Biochemist: The site on SycE, a type III secretion chaperone from Waddlia chondrophila, mixes greasy helical surface, an exposed strand edge and scattered acidic side chains. How does a minibinder cover the grease while satisfying the polar groups?

The target sequence is: MYFIHLIKELEMEFNLGIKDPSTEAICLKINEEYHLSFYSKDNGQSVLIESDIYELESSLGKDFYQHMLSANFEGVLPWETYFGINPETNHALLMKKVLLEHIDYDEFLIQLNQFITLYEELQQQLYHWKIESFFHNKPTFEQKSENQNKLFI

The starting binder is: QRRISARGLLAGLRRMLRRRRRRDDDDDDDDDDDVTINIYAFTANDADNGGKTIREQVNEFYRSSQ

Modelled complex:
Amino acid sequence: MYFIHLIKELEMEFNLGIKDPSTEAICLKINEEYHLSFYSKDNGQSVLIESDIYELESSLGKDFYQHMLSANFEGVLPWETYFGINPETNHALLMKKVLLEHIDYDEFLIQLNQFITLYEELQQQLYHWKIESFFHNKPTFEQKSENQNKLFI
Amino acid sequence: QRRISARGLLAGLRRMLRRRRRRDDDDDDDDDDDVTINIYAFTANDADNGGKTIREQVNEFYRSSQ
């Protein structure tokens, strides 16, 4: 399918109020908390899925950025997702480009659900990376504590 | 099949939203019906928007209280 067909399917499924068939990006605010964006790419042959994870703080050490870049380099994230940074907002992003040419809407929704599931899991992992970055910059803290156990509190 | 896929997506969104829900419950019946999903959509294009890029339009939308 093409991006214009994807828009039509999303409109029918979720009643988003989309009226402009020349749309090149769809942006969703979910409960005023989460942002989910779809950008048309390759003349409507691909879609870039993008969600902001959090605003990068000046207090983050360079080790945090190195974790993000290393994850991209090694392909650690599943389903061909990767990290990015929006330079205008200074937000860390989760990103995925989906080729639409040989998939239908149901296959797209499967991939979108995988993206959202990963986004949820990343909140725990990013908390862990923040702790590691803080530890490397200020090693006087005791830090062998079970960070993953604390992510559920 | 299409309905199954949409249900999977909505379930994922509800699970994500429930993580912020505090759990003090005085009531056993704490199910998905307590989490309402509200989606507010914006569309951006290259047509005549005062020369703003697609990215600029998106960033402005996410900054607005809407």

Structural biologist: It lays its first helix against the target's helices, pairs a strand with the exposed edge, and rests its second helix on the sheet. All structures and outcomes here are computed predictions, and real binding may differ.

Biochemist: The first mutant is N38I with Y40R. Binder N38 and Y40 form backbone hydrogen bonds with target N31 and K29. Any binding penalty?

Structural biologist: None predicted, and no bonus either. The backbone bonds survive. R40 gains a salt bridge to target E32 but sits near the positive K29, so the effects may cancel. The starting design remains the incumbent, our best so far.

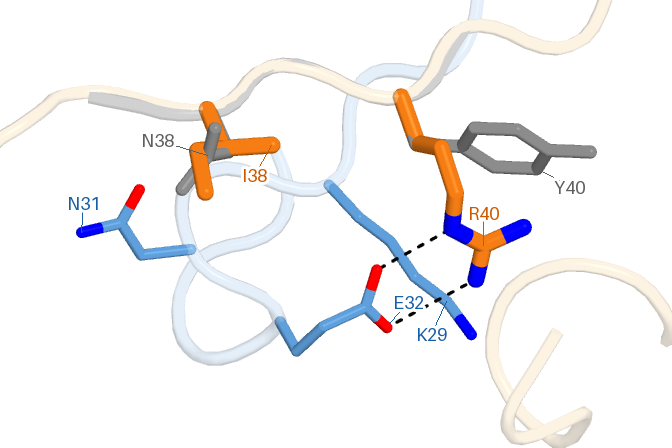
N38I and Y40R beside target K29, N31 and E32, with old side chains gray, new ones orange and target residues blue. Only one of the repeated predictions is pictured each time, with dashes for its possible hydrogen bonds; some don't hold up in repeat predictions, and the text doesn't count them.

Biochemist: Next come R2I, G8L, R19L and F42L. R2 and G8 graze target D106 and N113, R19 leans on E120, and F42 pairs with and covers C27. What is the expected effect?

Structural biologist: Diminished binding, so the incumbent stays. The model cannot place this mutant reliably, leaving no contacts to explain the loss.

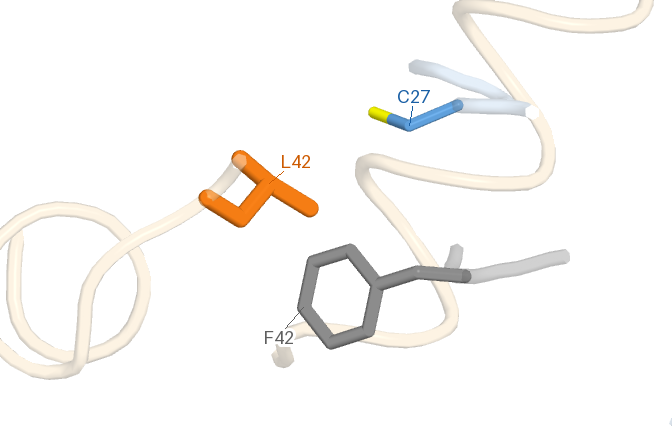
F42L near target C27, with the mutant laid onto the earlier design's pose.

Biochemist: Binder Y62 touches target C27, K29 and H35, and hydrogen-bonds to S37 and the backbone of L28 and L36. Should I expect Y62K to leave binding intact?

Structural biologist: Expect a change for the better. Lysine gives up those hydrogen bonds, keeps touching target C27 and H35, and forms salt bridges with E50 and D52. The charges may help, as may shedding the bulky ring. This becomes the incumbent.

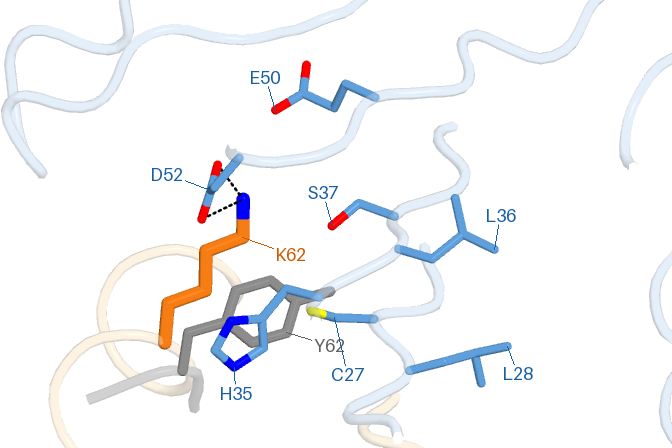
Y62K among target C27, H35, S37, E50 and D52.

Biochemist: Take L9Y, R20M and R55I. L9 nestles against target F14, L112 and I116, R20 bridges to E33, and R55 contacts Y39 and E50. Might this bind more poorly?

Structural biologist: Yes, poorer binding is expected, and we keep the incumbent. Y9 moves to target I110, M20 lies against Y34 and Y119, and I55 only skims Y39. The salt bridges go too, but I suspect tyrosine fits leucine's hydrophobic seat badly.

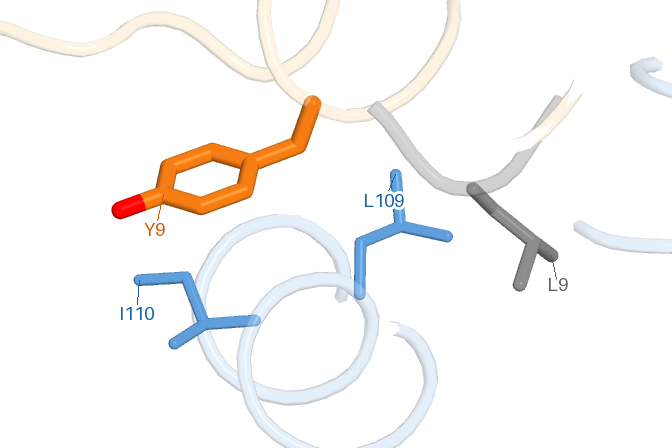
L9Y near target L109 and I110, with the old binder laid onto the new pose.

Biochemist: Binder R2 rests on target D106, and S5 on L109. Would R2W with S5K count as affinity maturation?

Structural biologist: No, predicted affinity stays flat. W2 finds no lasting partner while K5 takes over target D106, perhaps an even trade. Neither is kept.

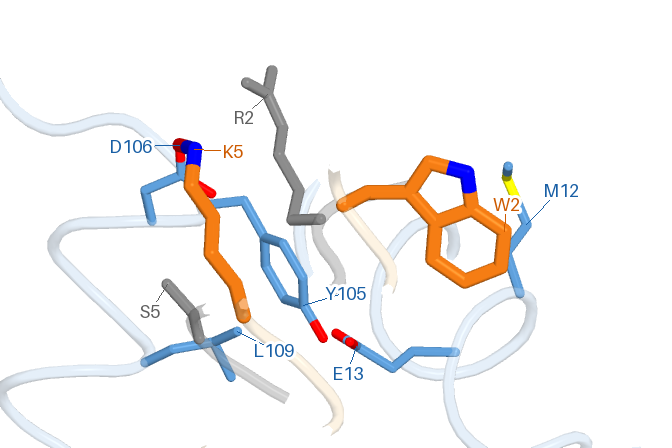
R2W and S5K near target E13, D106 and L109.

Biochemist: What verdict on L17A, N38L and R55K? L17 touches target N31, N38 bonds to it through the backbone, and R55 engages Y39 and E50.

Structural biologist: Unfavourable; predicted binding goes down, and the incumbent stands. L38 and K55 preserve their predecessors' contacts, but A17 scarcely reaches the target. Binder R19 and R20 also lose salt bridges to target E120 and E33. Shortening position 17 may loosen that end of the helix.

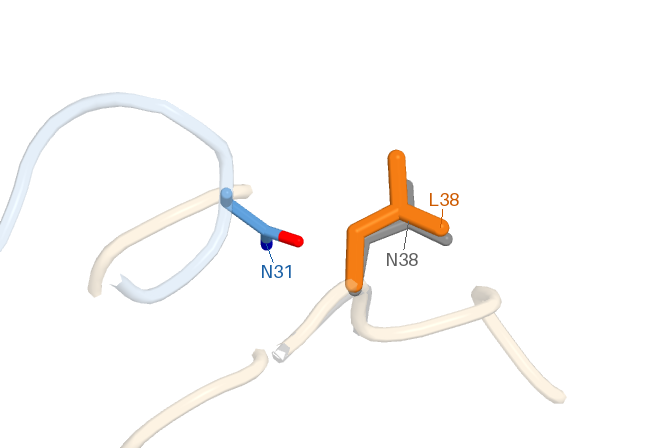
N38L beside target N31.

Biochemist: Any penalty from L13V, R55M and Q66N? L13 sits against target I116, R55 engages Y39 and E50, and Q66 has a backbone hydrogen bond with K29.

Structural biologist: None predicted, nor any gain, so nothing carries forward. V13 switches to target I30, M55 keeps Y39 without the salt bridge, and N66 makes only glancing contact. New contacts with target T23 and I26 may compensate.

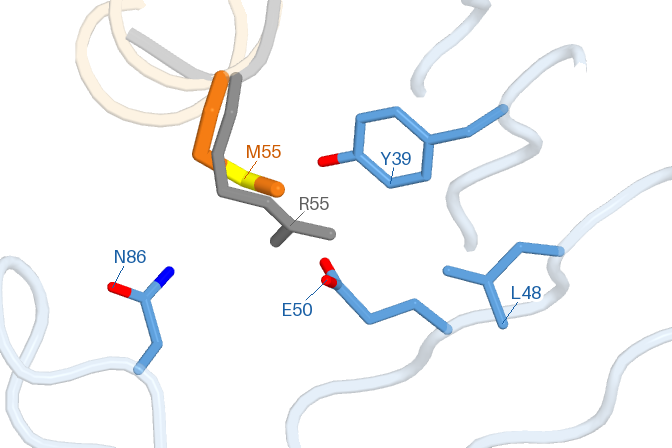
R55M near target Y39, L48, E50 and N86.

Biochemist: I54 touches target E24 and Y39, while K62 touches C27 and H35 and bridges to E50 and D52. In short, what should I54P with K62I do?

Structural biologist: It is expected to enhance binding, and becomes the incumbent. P54 keeps target E24, and I62 lies against C27, H35 and T89. So lysine's salt bridges are dispensable. Isoleucine may fit the sheet well, or proline may steady the start of its helix; we cannot separate them.

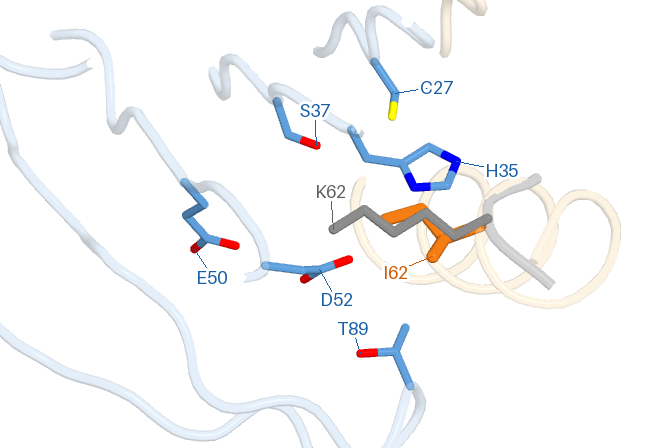
K62I among target C27, H35, E50, D52 and T89.

Biochemist: Binder N38 still holds target N31 through backbone hydrogen bonds. Does N38E leave binding intact or change it?

Structural biologist: The prediction changes greatly for the worse, and we discard it. E38 lies near the like-charged target E32 and pairs with K29 instead. Binder Y40 and F42 lose their backbone pairing. Repulsion probably pushes the strand out of register, since uncharged isoleucine and leucine both preserved the N31 bonds.

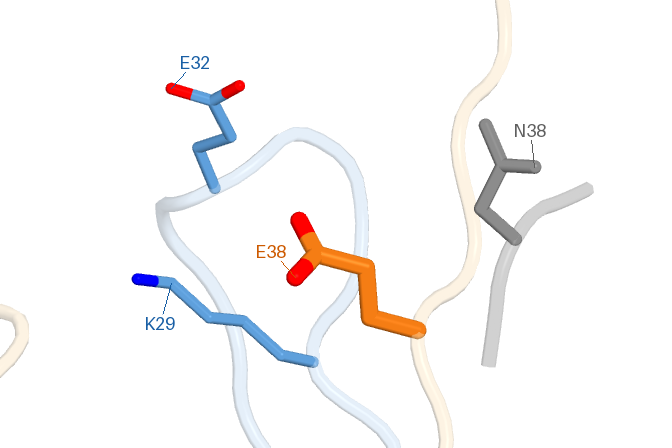
N38E near target K29 and E32, with the old binder laid onto the new pose.

Biochemist: Now R3S, R20L and Y40Q. R3 has no regular partner, R20 bridges to target E33 and touches Y34, and Y40 pairs with K29. Might binding be poorer?

Structural biologist: No, it should bind better, and this is the new incumbent. S3 hydrogen-bonds to target D106, Q40 keeps the backbone pairing, and L20 settles among Y34, E120, Q123 and Q124. Covering that surface may outweigh an exposed salt bridge, though the credit is shared.

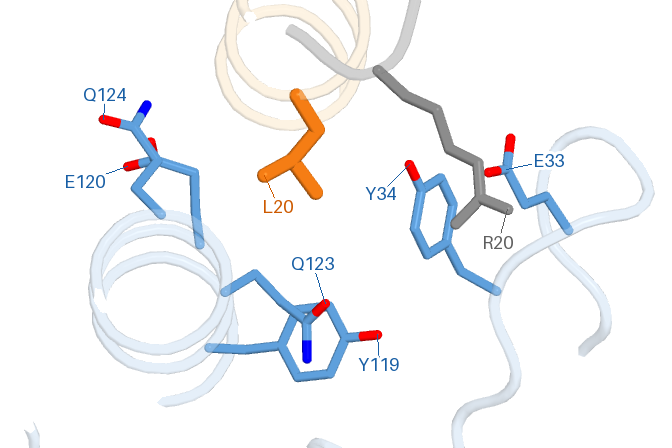
R20L among target E33, Y34, E120, Q123 and Q124.

Biochemist: Would R23L, I39A, N59D and F61Y mature affinity? R23 touches target Y127, I39 touches L16 and L28, N59 hydrogen-bonds to N86 and E88, and F61 covers C27 and K29.

Structural biologist: No, they erode predicted affinity and are dropped. L23 loses its contact, A39 hardly reaches the target, D59 loses the E88 hydrogen bond, and Y61 retains only C27. A hollow at binder position 39 and an acid beside target E88 are both plausible causes.

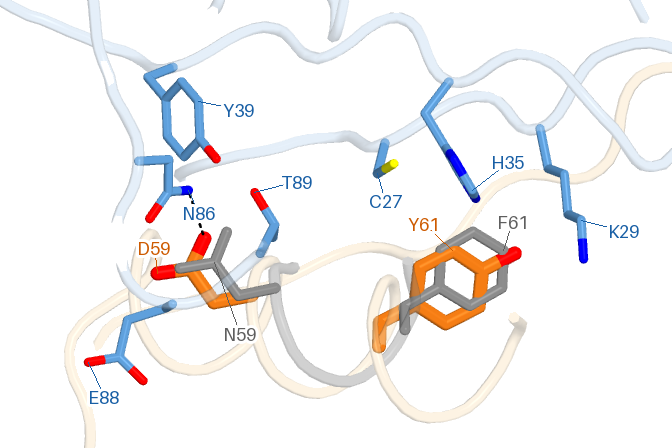
N59D and F61Y near target C27, K29, N86, E88 and T89.

Biochemist: Binder A41, in the strand, rests against target L16. Your verdict on A41P?

Structural biologist: Unfavourable in the model, so alanine stays. Proline still touches target L16, while the binder's distant N-terminus loses contacts with target E13 and D106. Proline may strain the strand, but the local contacts don't explain the result.

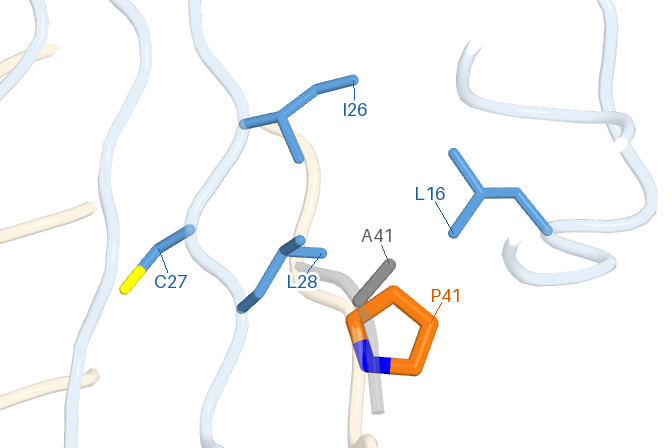
A41P beside target L16, I26, C27 and L28.

Biochemist: Any penalty from I39Y, P54W, R55Y and I62M? I39 touches target L16 and L28, P54 touches E24, R55 engages Y39 and E50, and I62 touches C27 and H35.

Structural biologist: Yes, a large predicted penalty, leaving the incumbent in place. No trustworthy binding mode emerges. The added rings may crowd the interface, but that is a guess.

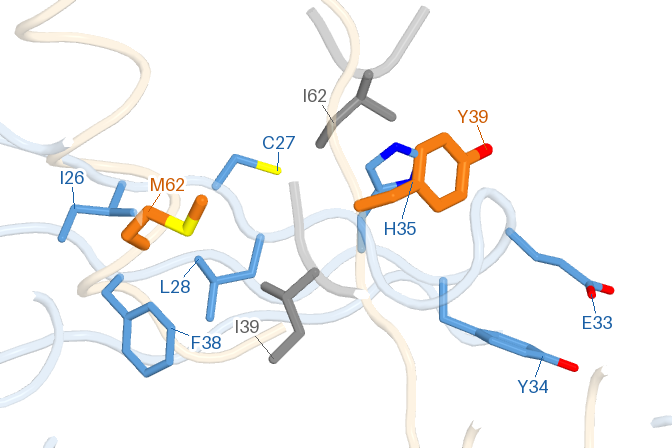
I39Y and I62M near target I26, C27, L28 and H35, with the mutant laid onto the earlier design's pose.

Biochemist: What effect is expected from R2K, L9Q, L20Y and R23Y? R2 bridges to target E13, L9 contacts F14, L112, N113 and I116, L20 lies between Y34 and Q124, and R23 touches Y127.

Structural biologist: Sharply diminished binding is expected, so none is kept. The binder shifts, Q9 ends up at target N31, and the other replacements find no stable partners. Putting a polar amide into leucine's greasy seat may dislodge the helix.

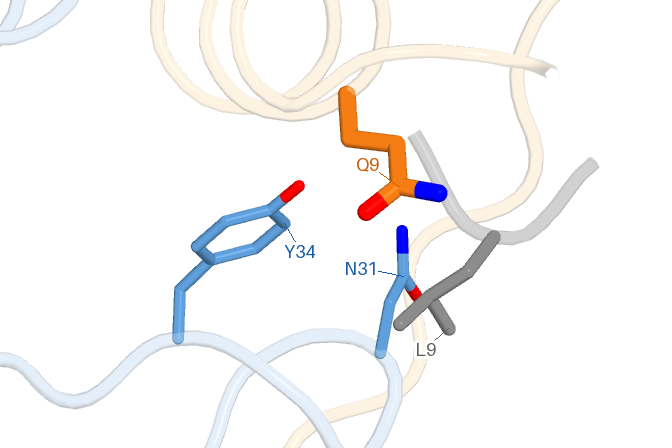
L9Q near target N31 and Y34, with the old binder laid onto the new pose.

Biochemist: Should R2Y, R23F, N38Y and E56H leave binding intact? R2 bridges to target E13, R23 touches Y127, N38 pairs with N31, and E56 brushes E88.

Structural biologist: They should change it for the better, giving a new incumbent. Y2 covers target E13 and F14, and F23 meets Q124 and Y127. Y38 keeps its backbone bonds while lying over N31 and E32, and H56 hydrogen-bonds to E88. Broader coverage and removing an acid beside an acid could both contribute.

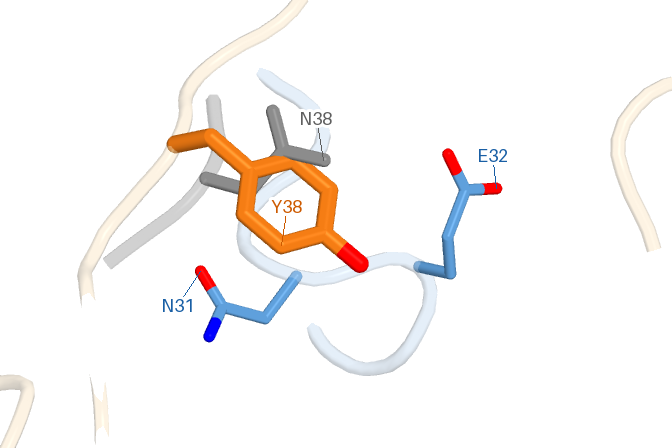
N38Y beside target N31 and E32.

Biochemist: Might L13I, R15Y and F23V bind more poorly? L13 touches target I30, Y34 and I116, R15 bridges to E120, and F23 meets Q124 and Y127.

Structural biologist: Yes, much poorer binding is expected, and the incumbent holds. I13 loses target Y34, Y15 only grazes E120, and V23 makes no lasting contact. The helix probably loses its grip at several points, and beta-branched residues also suit helices poorly.

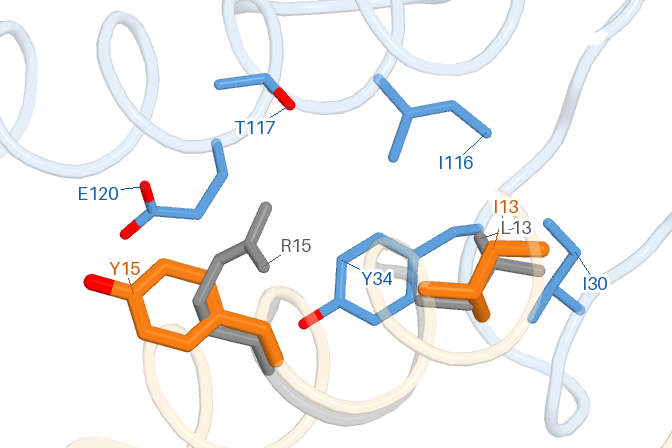
L13I and R15Y near target I30, Y34, I116 and E120.

Biochemist: Would R21E, Y38M, F42Q and P54I mature affinity? R21 bridges to target E33, Y38 covers N31 and E32, F42 pairs with C27, and P54 touches E24.

Structural biologist: No, predicted affinity erodes badly, so they are dropped. Backbone pairing survives and I54 adds target Y39, but M38 loses the ring's coverage and E21 faces the like-charged E33. That charge reversal is a likely contributor, though it isn't isolated.

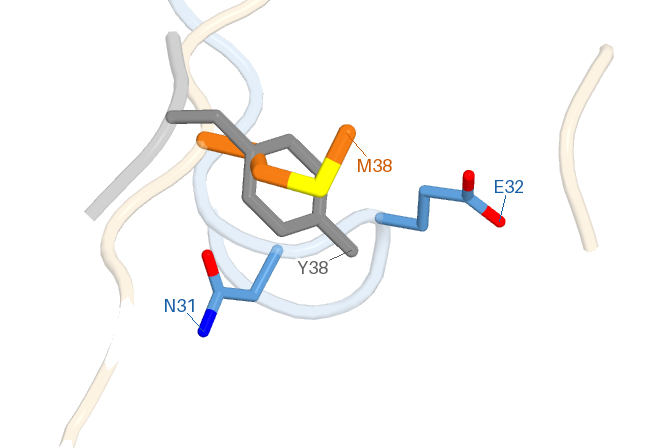
Y38M beside target N31 and E32.

Biochemist: Which design comes out best overall?

Structural biologist: The incumbent carrying R2Y, R3S, R20L, R23F, N38Y, Y40Q, I54P, E56H and Y62I. It is predicted to bind far better than the start, with a confidently modelled interface.

Its sequence is: QYSISARGLLAGLRRMLRRLRRFDDDDDDDDDDDVTIYIQAFTANDADNGGKTPRHQVNEFIRSSQ

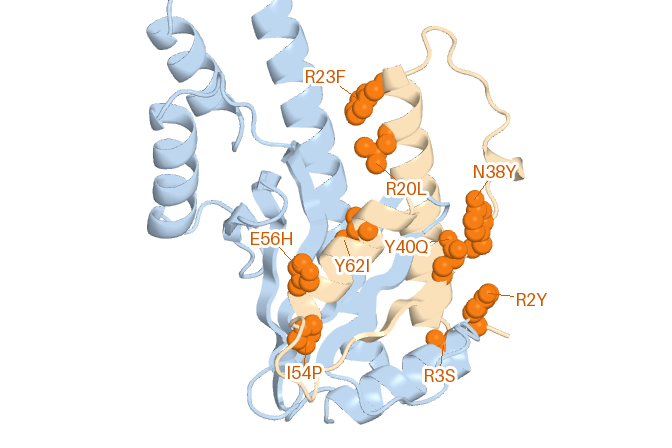
The final complex, with the target pale blue, the binder pale orange and side chains that differ from the start as orange spheres.

Biochemist: So what does this target want?

Structural biologist: The predictions favor a hydrophobic helix face, with binder L9, L10, L13 and M16 covering target F14, Y34, L112 and I116. Around it, they favor leucine at binder position 20, rings at 2 and 23, and arginines at 15, 19 and 21 facing target E120 and E33.

Binder residues 38 to 44 should pair with the target's strand edge, with an uncharged residue such as tyrosine at 38, isoleucine at 39 and alanine at 41. On the second helix, the models favor isoleucine at 62 against target C27 and H35, and neutral hydrogen bonders at 56 and 59 beside target E88.

They disfavor acids facing target E32, E33 or E88, proline in the strand, and polar or resized side chains at binder positions 9 and 39. Only the warnings against N38E and A41P rest on single replacements; the others are inferred from combined mutants.